Side-chain chemistry at a nanobody interface with a DUF4430 domain

A surface that mixes aromatic rings with exposed backbone poses two chemical problems at once. A binder has to cover the nonpolar faces closely, and it has to supply hydrogen-bond partners for the peptide groups that it takes out of water. The site considered here, on a DUF4430 domain-containing protein from Erysipelotrichaceae, is such a surface, and the binder is a nanobody of 115 residues. Every structure described, and every gain, loss or lack of change in binding, is a computed estimate and not a measurement.

The target sequence is: MNNEKEMDCRGRDFGRNSGLCAGLQRVKTETVAGAKTINVTVVNEIDGTELFSGAIKTDAETLGGMLEGAPELKAKMETSTYGRLLTALLDVEQGDMATGPWWLYESENNEACKTAGFCPAVDETPIQDQDQFTFKYTDSY

The starting nanobody is: EVQLVESGGGLVQTGDSLRLSCAASGSAFSKNLVAWFRQAPGKQRELVARVSSDGETFYADFAKVRFTISRDTAKQTVYLQMSSLRPEDTAVYYCAVIILHVPYWGQGTQVTVSS

In silico complex, binder last:
């Protein structure tokens, strides 16, 4: 049960549609409907299985927001000094920070990933309609 | 905790070669993606090359033929061997280690290629 509704205009609404401030809400377990479609593939490279492949509809501005609002992915994230770190998807927990396995992700078309040459942390990765992300559970970095 | 030190930059002439070095404290390079980026005046920082923990490399198109990234895990050092340098290669070159999607940047080393 999340208390995301503390402020409909959480953070700043600079550059946001100010008319949406009062309309944003976190309703209890409401299915996310949004203007963006994010194509998500989740693979376990340790055993070679595909755990998920599908489109996620979202209004989130970042990869972290999309993960938080997509219950079908069962994402877990932990707060760190660098923002939130992805620690589980689909009931598969990340291993030891030093030895893995790890949850990593990449995108061939996301602008932030392309510009940086790697995908940034989930809260530092803006997302746009039709972005594609592959999440990999892997022991090879 | 991760500290990166680039070295090897300088002023060279067109056609020269130059090897940049990036040294890290601890074991940061042995399990993490390491990359070289560059930033020319007035331009965005751009990837030059990256090497994964298992040794797989990737190069930007402009670097594919002329540049080679390599790592020496015993010395915790990553190199960028640059050959056939051109004035367009003039930039500050940055080393980065990426740990769980968080980049840790060095301070950069200037490379200037004169005609």
């Amino acid at each position: 049960m999340n208390n995301e509704k503390e402020m409909d205009c959480r953070g700043r609404d600079f550059g946001r549609n100010s008319g949406l401030c009062a309309g944003l809400q976190r309703v209890k377990t409401e299915t996310v409907a949004g203007a963006k479609t994010i194509n998500v593939t989740v693979v376990n490279e340790i055993d070679g299985t595909e755990l998920f492949s599908g489109a996620i509809k979202t209004d989130a501005e970042t990869l972290g927001g999309m993960l938080e609002g997509a219950p079908e992915l069962k994402a877990k994230m932990e707060t760190s000094t660098y923002g939130r770190l992805l620690t589980a998807l689909l009931d598969v927990e990340q291993g030891d920070m030093a030895t893995g396995p790890w949850w990593l992700y990449e995108s061939e078309n996301n602008e932030a990933c392309k510009t940086a040459g790697f995908c940034p942390a989930v809260d530092e990765t803006p997302i746009q309609d039709q972005d594609q992300f592959t999440f990999k559970y892997t022991d090879s970095y | 905790e991760v500290q990166l030190v680039e070295s090897g930059g300088g002023l060279v002439q067109t056609g020269d070669s130059l090897r940049l070095s990036c040294a890290a404290s601890g074991s940061a390079f042995s399990k993490n993606l390491v990359a070289w980026f560059r930033q020319a005046p007035g331009k965005q920082r751009e990837l030059v090359a990256r090497v994964s923990s298992d040794g797989e490399t990737f190069y930007a198109d402009f670097a594919k033929v002329r540049f080679t990234i390599s790592r020496d895990t015993a010395k915790q050092t990553v190199y960028l061997q640059m050959s056939s340098l051109r004035p367009e290669d003039t930039a500050v070159y940055y080393c980065a280690v990426i740990i769980l999607h968080v980049p840790y940047w060095g301070q950069g080393t200037q490379v200037t290629v004169s005609s």

Residues are numbered sequentially along each chain, without an antibody numbering scheme, and belong to the binder unless assigned to the target. In the starting model, much of the contact comes from the third binding loop, CDR3. Its I98 and P103 lie against target F118, L100 meets target M97 and W102, H101 hydrogen-bonds to the target backbone, and V102 and Y104 cover target Y82. CDR1 and CDR2 reach the target's terminal Y141, while framework residues F37 and L47 lie along target A116 to F118. Each step makes one mutation in the best design so far and is judged against that design.

According to the structural model, I98S decreases binding to the target. The isoleucine in CDR3 rests on the ring of target F118, whereas the serine variant cannot be placed reliably. Its contacts are therefore uncertain, although a small hydroxyl side chain is plausibly a poor substitute for hydrocarbon against a phenyl ring. The starting design is retained.

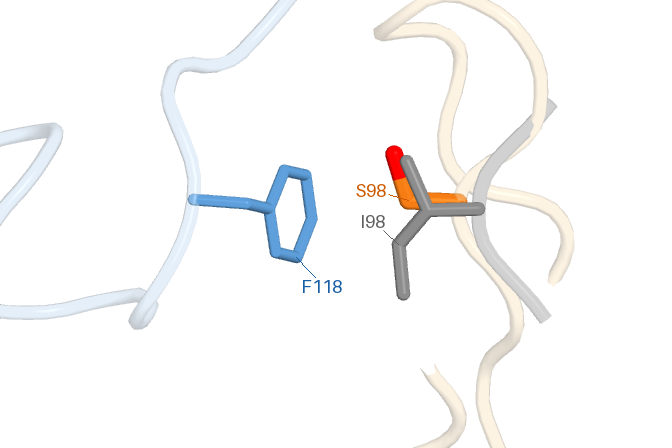
The I98S site is shown with target F118, with the old side chain in gray, the new one in orange and the target in blue. Each close-up shows one of several predicted models, with close polar atoms joined by dashes; the description keeps to bonds found in a majority of the models.

L100A is worth a look, because it is predicted to improve binding. Leucine at this CDR3 position touches target M97 and W102, and alanine keeps only the tryptophan. The nanobody shifts, however, bringing K31 onto target W102, L33 onto target Y141 and F58 onto target T115. In exchange, F37 leaves target A116, H101 leaves target P120 and P103 leaves target F118. The smaller side chain seems to let the other loops settle against the surface. L100A is carried forward.

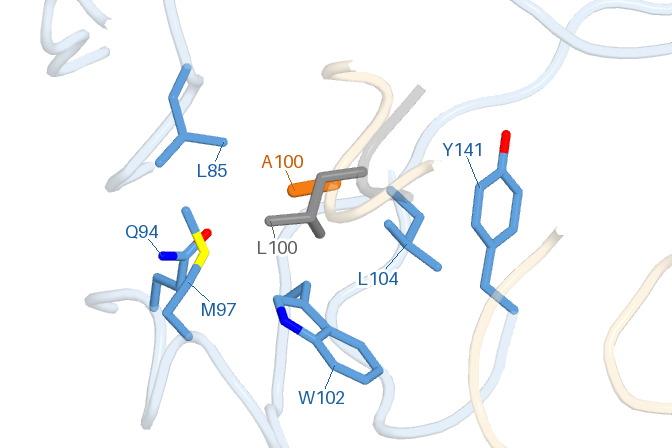
L100A is shown among target L85, Q94, M97, W102, L104 and Y141.

F58T makes the binder, as modelled, bind the target worse. The phenylalanine in CDR2 spans target T115, A116 and G117, at the end of a helix, while threonine finds no lasting partner and is probably too short to reach. Nearby, L33 and L47 lose their contacts with target F118 and A116, respectively. F58 stays.

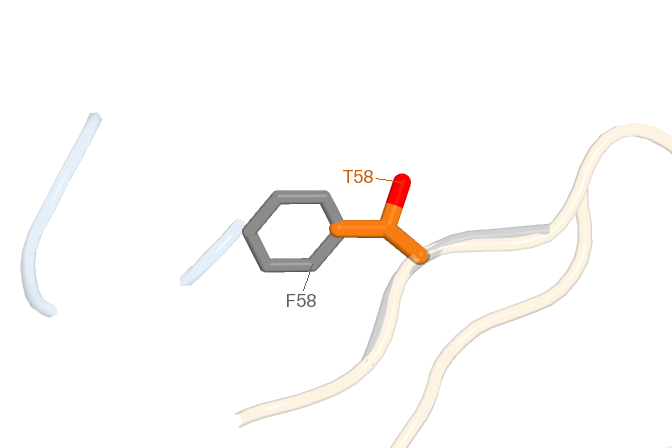
F58T is shown with the old binder laid onto the new pose, with no target residue close enough to be drawn.

If H101Y is introduced, the computed verdict is a large impairment of binding. This CDR3 histidine nestles among target L104, Y105, C119 and Y141. It hydrogen-bonds to target Y141 and to the backbone of target Y105 and C119, and its own backbone pairs with that of target A121. The tyrosine variant has no dependable placement. A likely explanation is that the longer phenol cannot reproduce the geometry of a compact imidazole, whose nitrogens can donate and accept hydrogen bonds. H101 is kept.

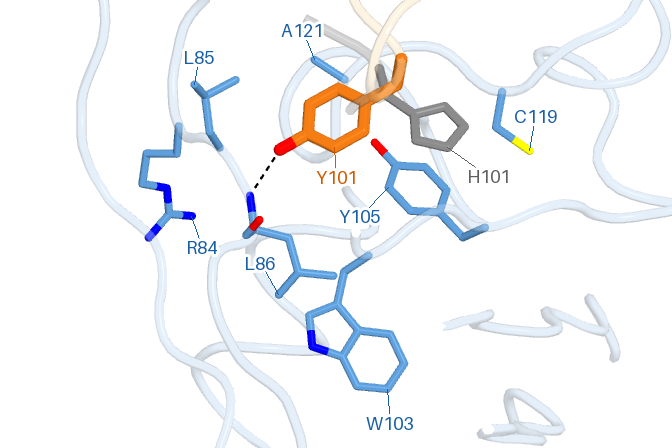
H101Y is shown with target R84, L85, L86, W103, Y105, C119 and A121.

R50F in the binder weakens predicted binding. The CDR2 arginine donates a hydrogen bond to the backbone of target G117. Phenylalanine lies against target G117 and F118 but cannot make that bond, and L33 also loses touch with target F118 and Y141. The new nonpolar contact apparently does not repay these losses, and the mutation is dropped.

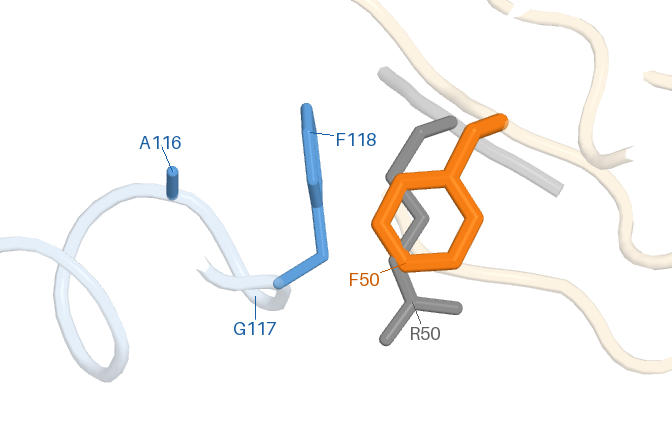
R50F is shown beside target A116, G117 and F118.

According to the model, A100I greatly decreases binding. Isoleucine touches target W102, as alanine does, but K31 comes away from that tryptophan and F58 from target T115 and A116. This undoes part of what accompanied L100A, which suggests that bulk at position 100 interferes with the seating of the other loops. Alanine remains.

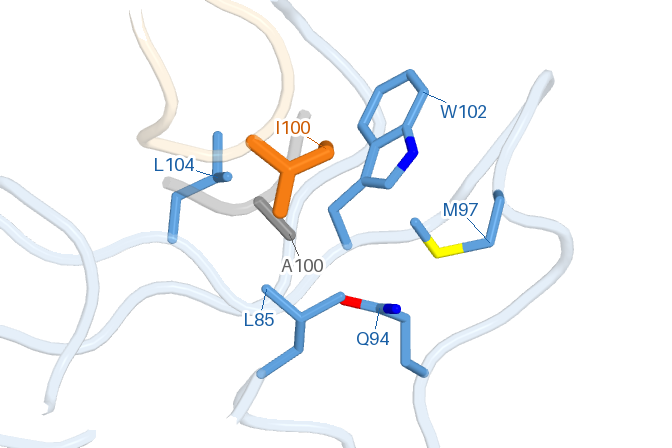
A100I is shown among target L85, Q94, M97, W102 and L104.

S53F merits attention, because it is expected to impair binding. The CDR2 serine hydrogen-bonds to the backbone of target Y141 through both its hydroxyl and its own backbone. Phenylalanine replaces these bonds with simple packing against the same residue. The end of the target chain appears better served here by a small polar partner, and S53 is retained.

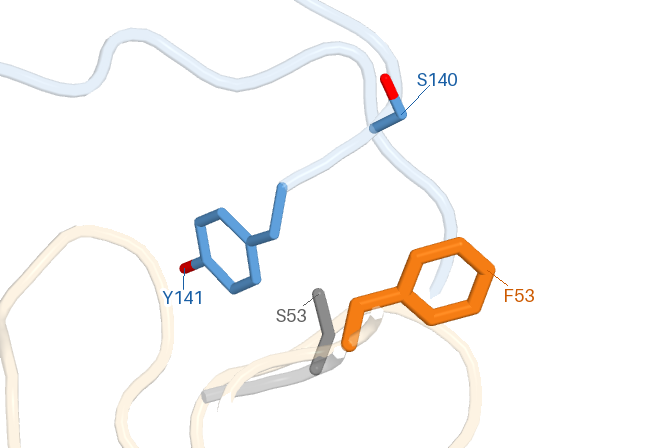
S53F is shown beside target S140 and Y141.

I99E makes the binder bind the target far worse in the prediction. The CDR3 isoleucine lies across target M97 and W102, while glutamate keeps only the methionine. Neighbouring A100 also loses target W102, and F58 loses target T115 and A116. A carboxylate is costly to remove from water, and this nonpolar patch probably offers it little in return. I99 stays.

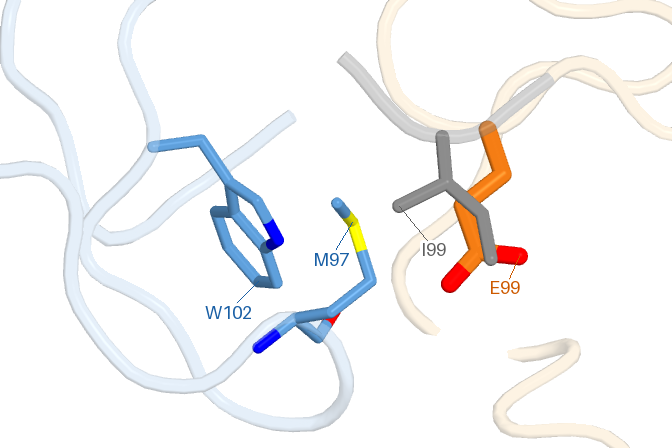
I99E is shown with target M97 and W102.

If V102I is introduced, the computed verdict is an improvement in binding. Both side chains sit against target Y82 and L85, so this CDR3 position acquires no new partner, and elsewhere the S53 hydroxyl loses its bond to the backbone of target Y141. The extra carbon may fill the space more snugly, though the contacts alone do not establish this. V102I joins L100A in the best design so far.

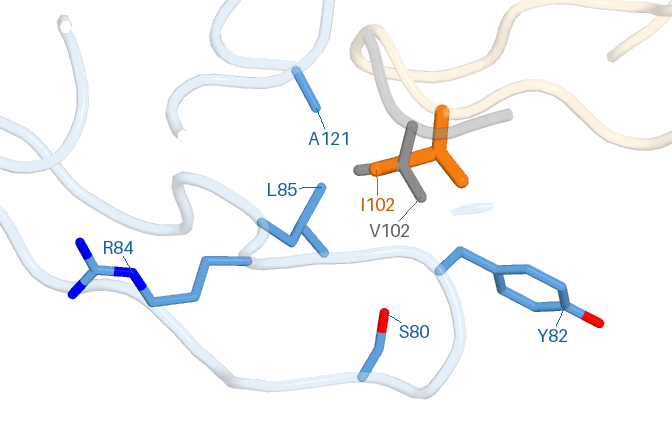
V102I is shown among target S80, Y82, R84, L85 and A121.

S52T in the binder strengthens predicted binding. Serine and threonine at this CDR2 position both only graze target Y141, but after the mutation N32 in CDR1 comes to rest on that tyrosine. The benefit may thus be indirect, with the branched threonine steadying the local backbone while keeping a hydroxyl. S52T is carried forward with the earlier two mutations.

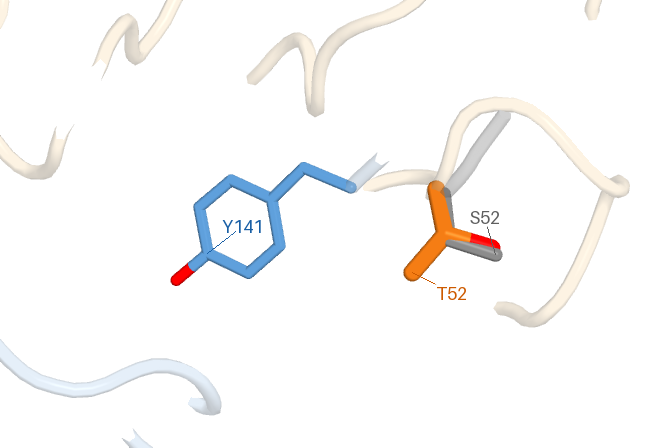
S52T is shown beside target Y141.

According to the structural model, N32F leaves binding essentially unaffected. The CDR1 asparagine contacts target W102 and Y141, and phenylalanine keeps both while reaching target A98. The backbones of I98 and A100 gain hydrogen bonds to target Y141, but S27 and A28 lose their hold on target A98. Gains and losses may roughly cancel, and N32 is retained.

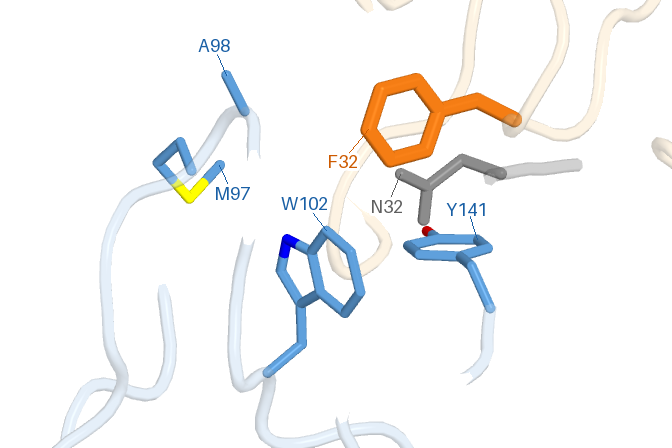
N32F is shown with target M97, A98, W102 and Y141.

F58I is worth examining, because it impairs modelled binding. Isoleucine makes no consistent contact where the phenyl ring covers target T115, A116 and G117, and gains elsewhere, including the restored S53 hydroxyl bond, do not compensate. Taken with F58T, this suggests that the position depends on the reach and flat face of the ring, and that hydrophobicity alone is insufficient. F58 again stays.

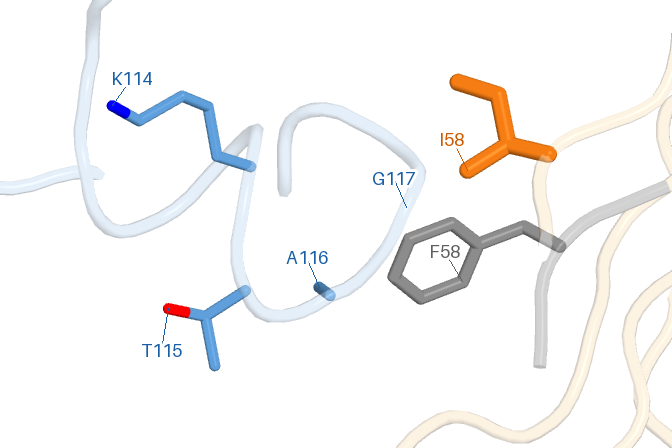
F58I is shown with target K114, T115, A116 and G117.

P103S makes the binder, as computed, bind the target much worse. In the best design so far, this CDR3 proline rests against target Y82, which serine merely brushes. Proline also restricts backbone rotation, so the size of the loss may reflect a looser loop as well as reduced packing. The proline is kept.

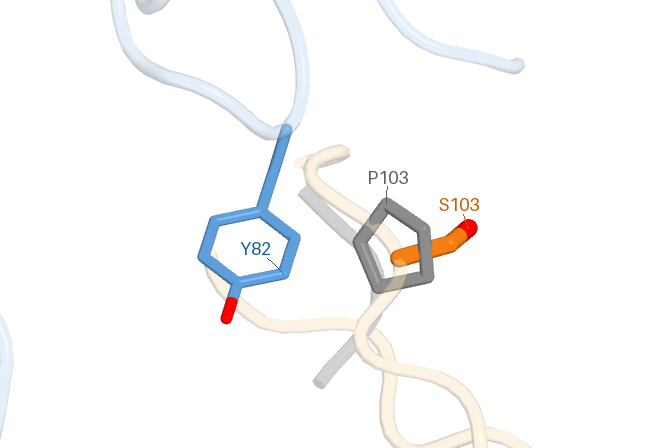
P103S is shown beside target Y82.

If A100K is introduced, the predicted verdict is a severe impairment of binding. Alanine now touches both target M97 and W102. Lysine keeps the tryptophan and forms a hydrogen bond to target Q94, but it loses the methionine and the whole pose shifts. Since leucine and isoleucine also fare worse than alanine, size is the simplest common explanation, with burial of a charge a possible further cost. A100 remains.

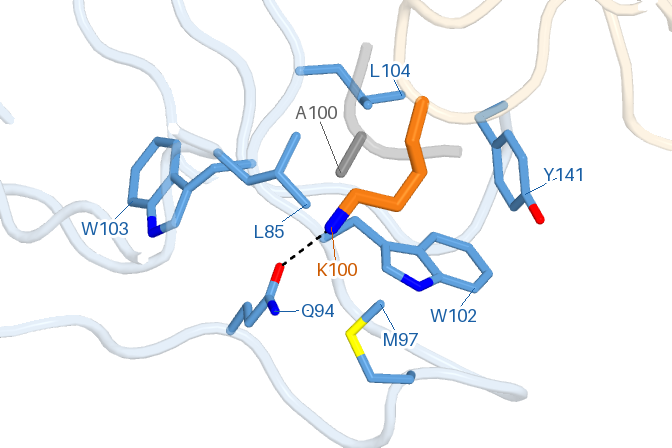
A100K is shown among target L85, Q94, M97, W102, W103, L104 and Y141.

S53G in the binder sharply weakens expected binding. At this stage the serine's contact is a hydrogen bond between its backbone and that of target Y141. Glycine could in principle make the same bond, yet it holds no stable contact, perhaps because its flexibility lets the CDR2 backbone drift. Serine is retained, having outperformed both a larger and a smaller residue.

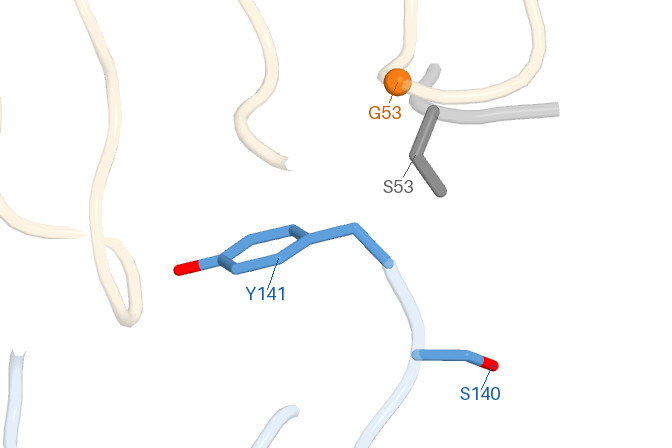
S53G is shown beside target S140 and Y141.

According to the model, N32D decreases binding. Aspartate has nearly the shape of asparagine, yet it loses target W102 and only skims target Y141. The likely cause is its negative charge, which is poorly suited to aromatic faces and may be repelled by the target's terminal carboxylate. The mutation is not kept.

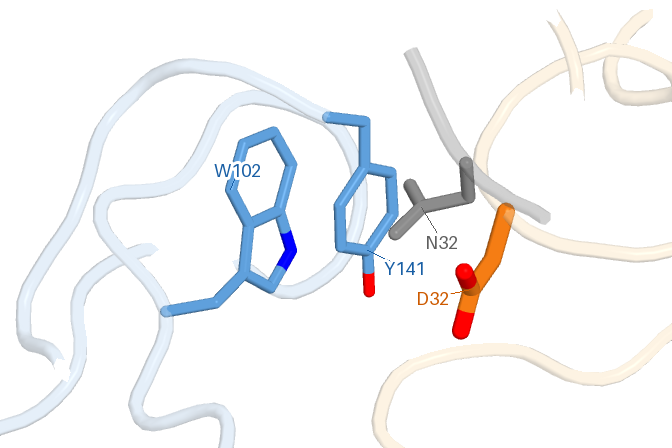
N32D is shown with target W102 and Y141.

N32G is worth a look, because it is predicted to impair binding. Without a side chain, the position no longer holds target W102 or Y141. The variants at position 32 together suggest a need for an uncharged group large enough to reach these rings. S27 and A28 also release target A98, but they do so in every step from the neutral N32F onward, so that change says little about any one outcome. N32 stays.

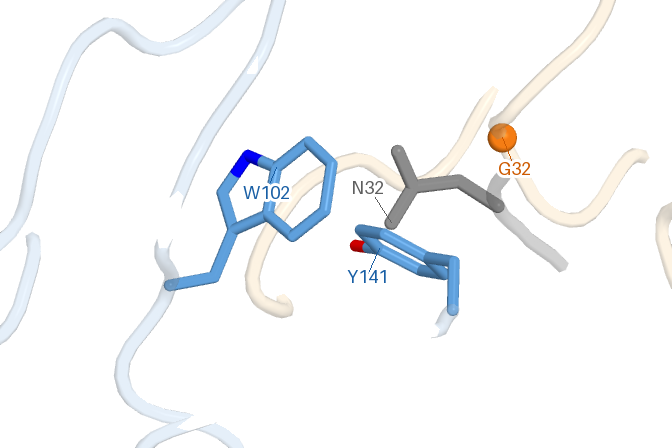
N32G is shown with target W102 and Y141.

The best design overall carries S52T, L100A and V102I. It is predicted to bind far better than the starting nanobody, and its interface is modelled with confidence.

Its sequence is: EVQLVESGGGLVQTGDSLRLSCAASGSAFSKNLVAWFRQAPGKQRELVARVTSDGETFYADFAKVRFTISRDTAKQTVYLQMSSLRPEDTAVYYCAVIIAHIPYWGQGTQVTVSS

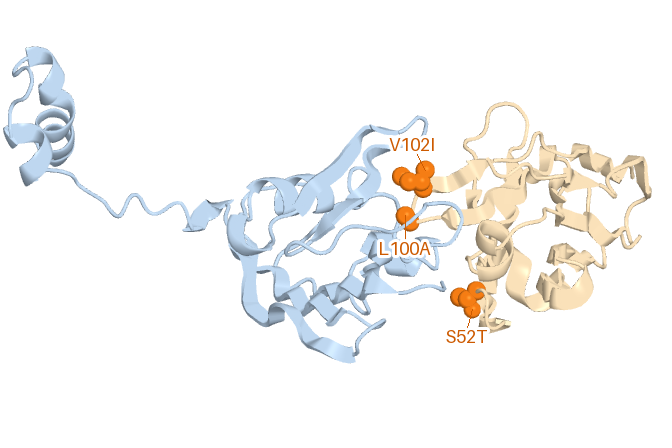
The whole final complex is shown with the target in pale blue, the binder in pale orange and the side chains changed by S52T, L100A and V102I as orange spheres.

Against this target, the predictions favor a closely fitted CDR3 with histidine at 101, where it can hydrogen-bond to exposed target backbone. Around it they favor nonpolar side chains of particular sizes: isoleucine at 98 for target F118, isoleucine at 99 and a small alanine at 100 for target M97 and W102, and isoleucine at 102 with proline at 103 for target Y82. In CDR2 they prefer an aromatic ring at 58 over the end of the target helix, arginine at 50 as a donor to the backbone of target G117, and threonine at 52 with serine at 53 beside target Y141. Position 32 in CDR1 accepts either asparagine or phenylalanine against target W102 and Y141.

The predictions disfavor added bulk at 100, tyrosine at 101, negative charge at 32 or 99, glycine at 32 or 53, and smaller or more polar replacements at 58, 98 and 103. They also disfavor exchanging the hydrogen bonds at 50 and 53 for aromatic packing. The modelled gains all come from adjusting the size of a side chain while preserving its chemical character.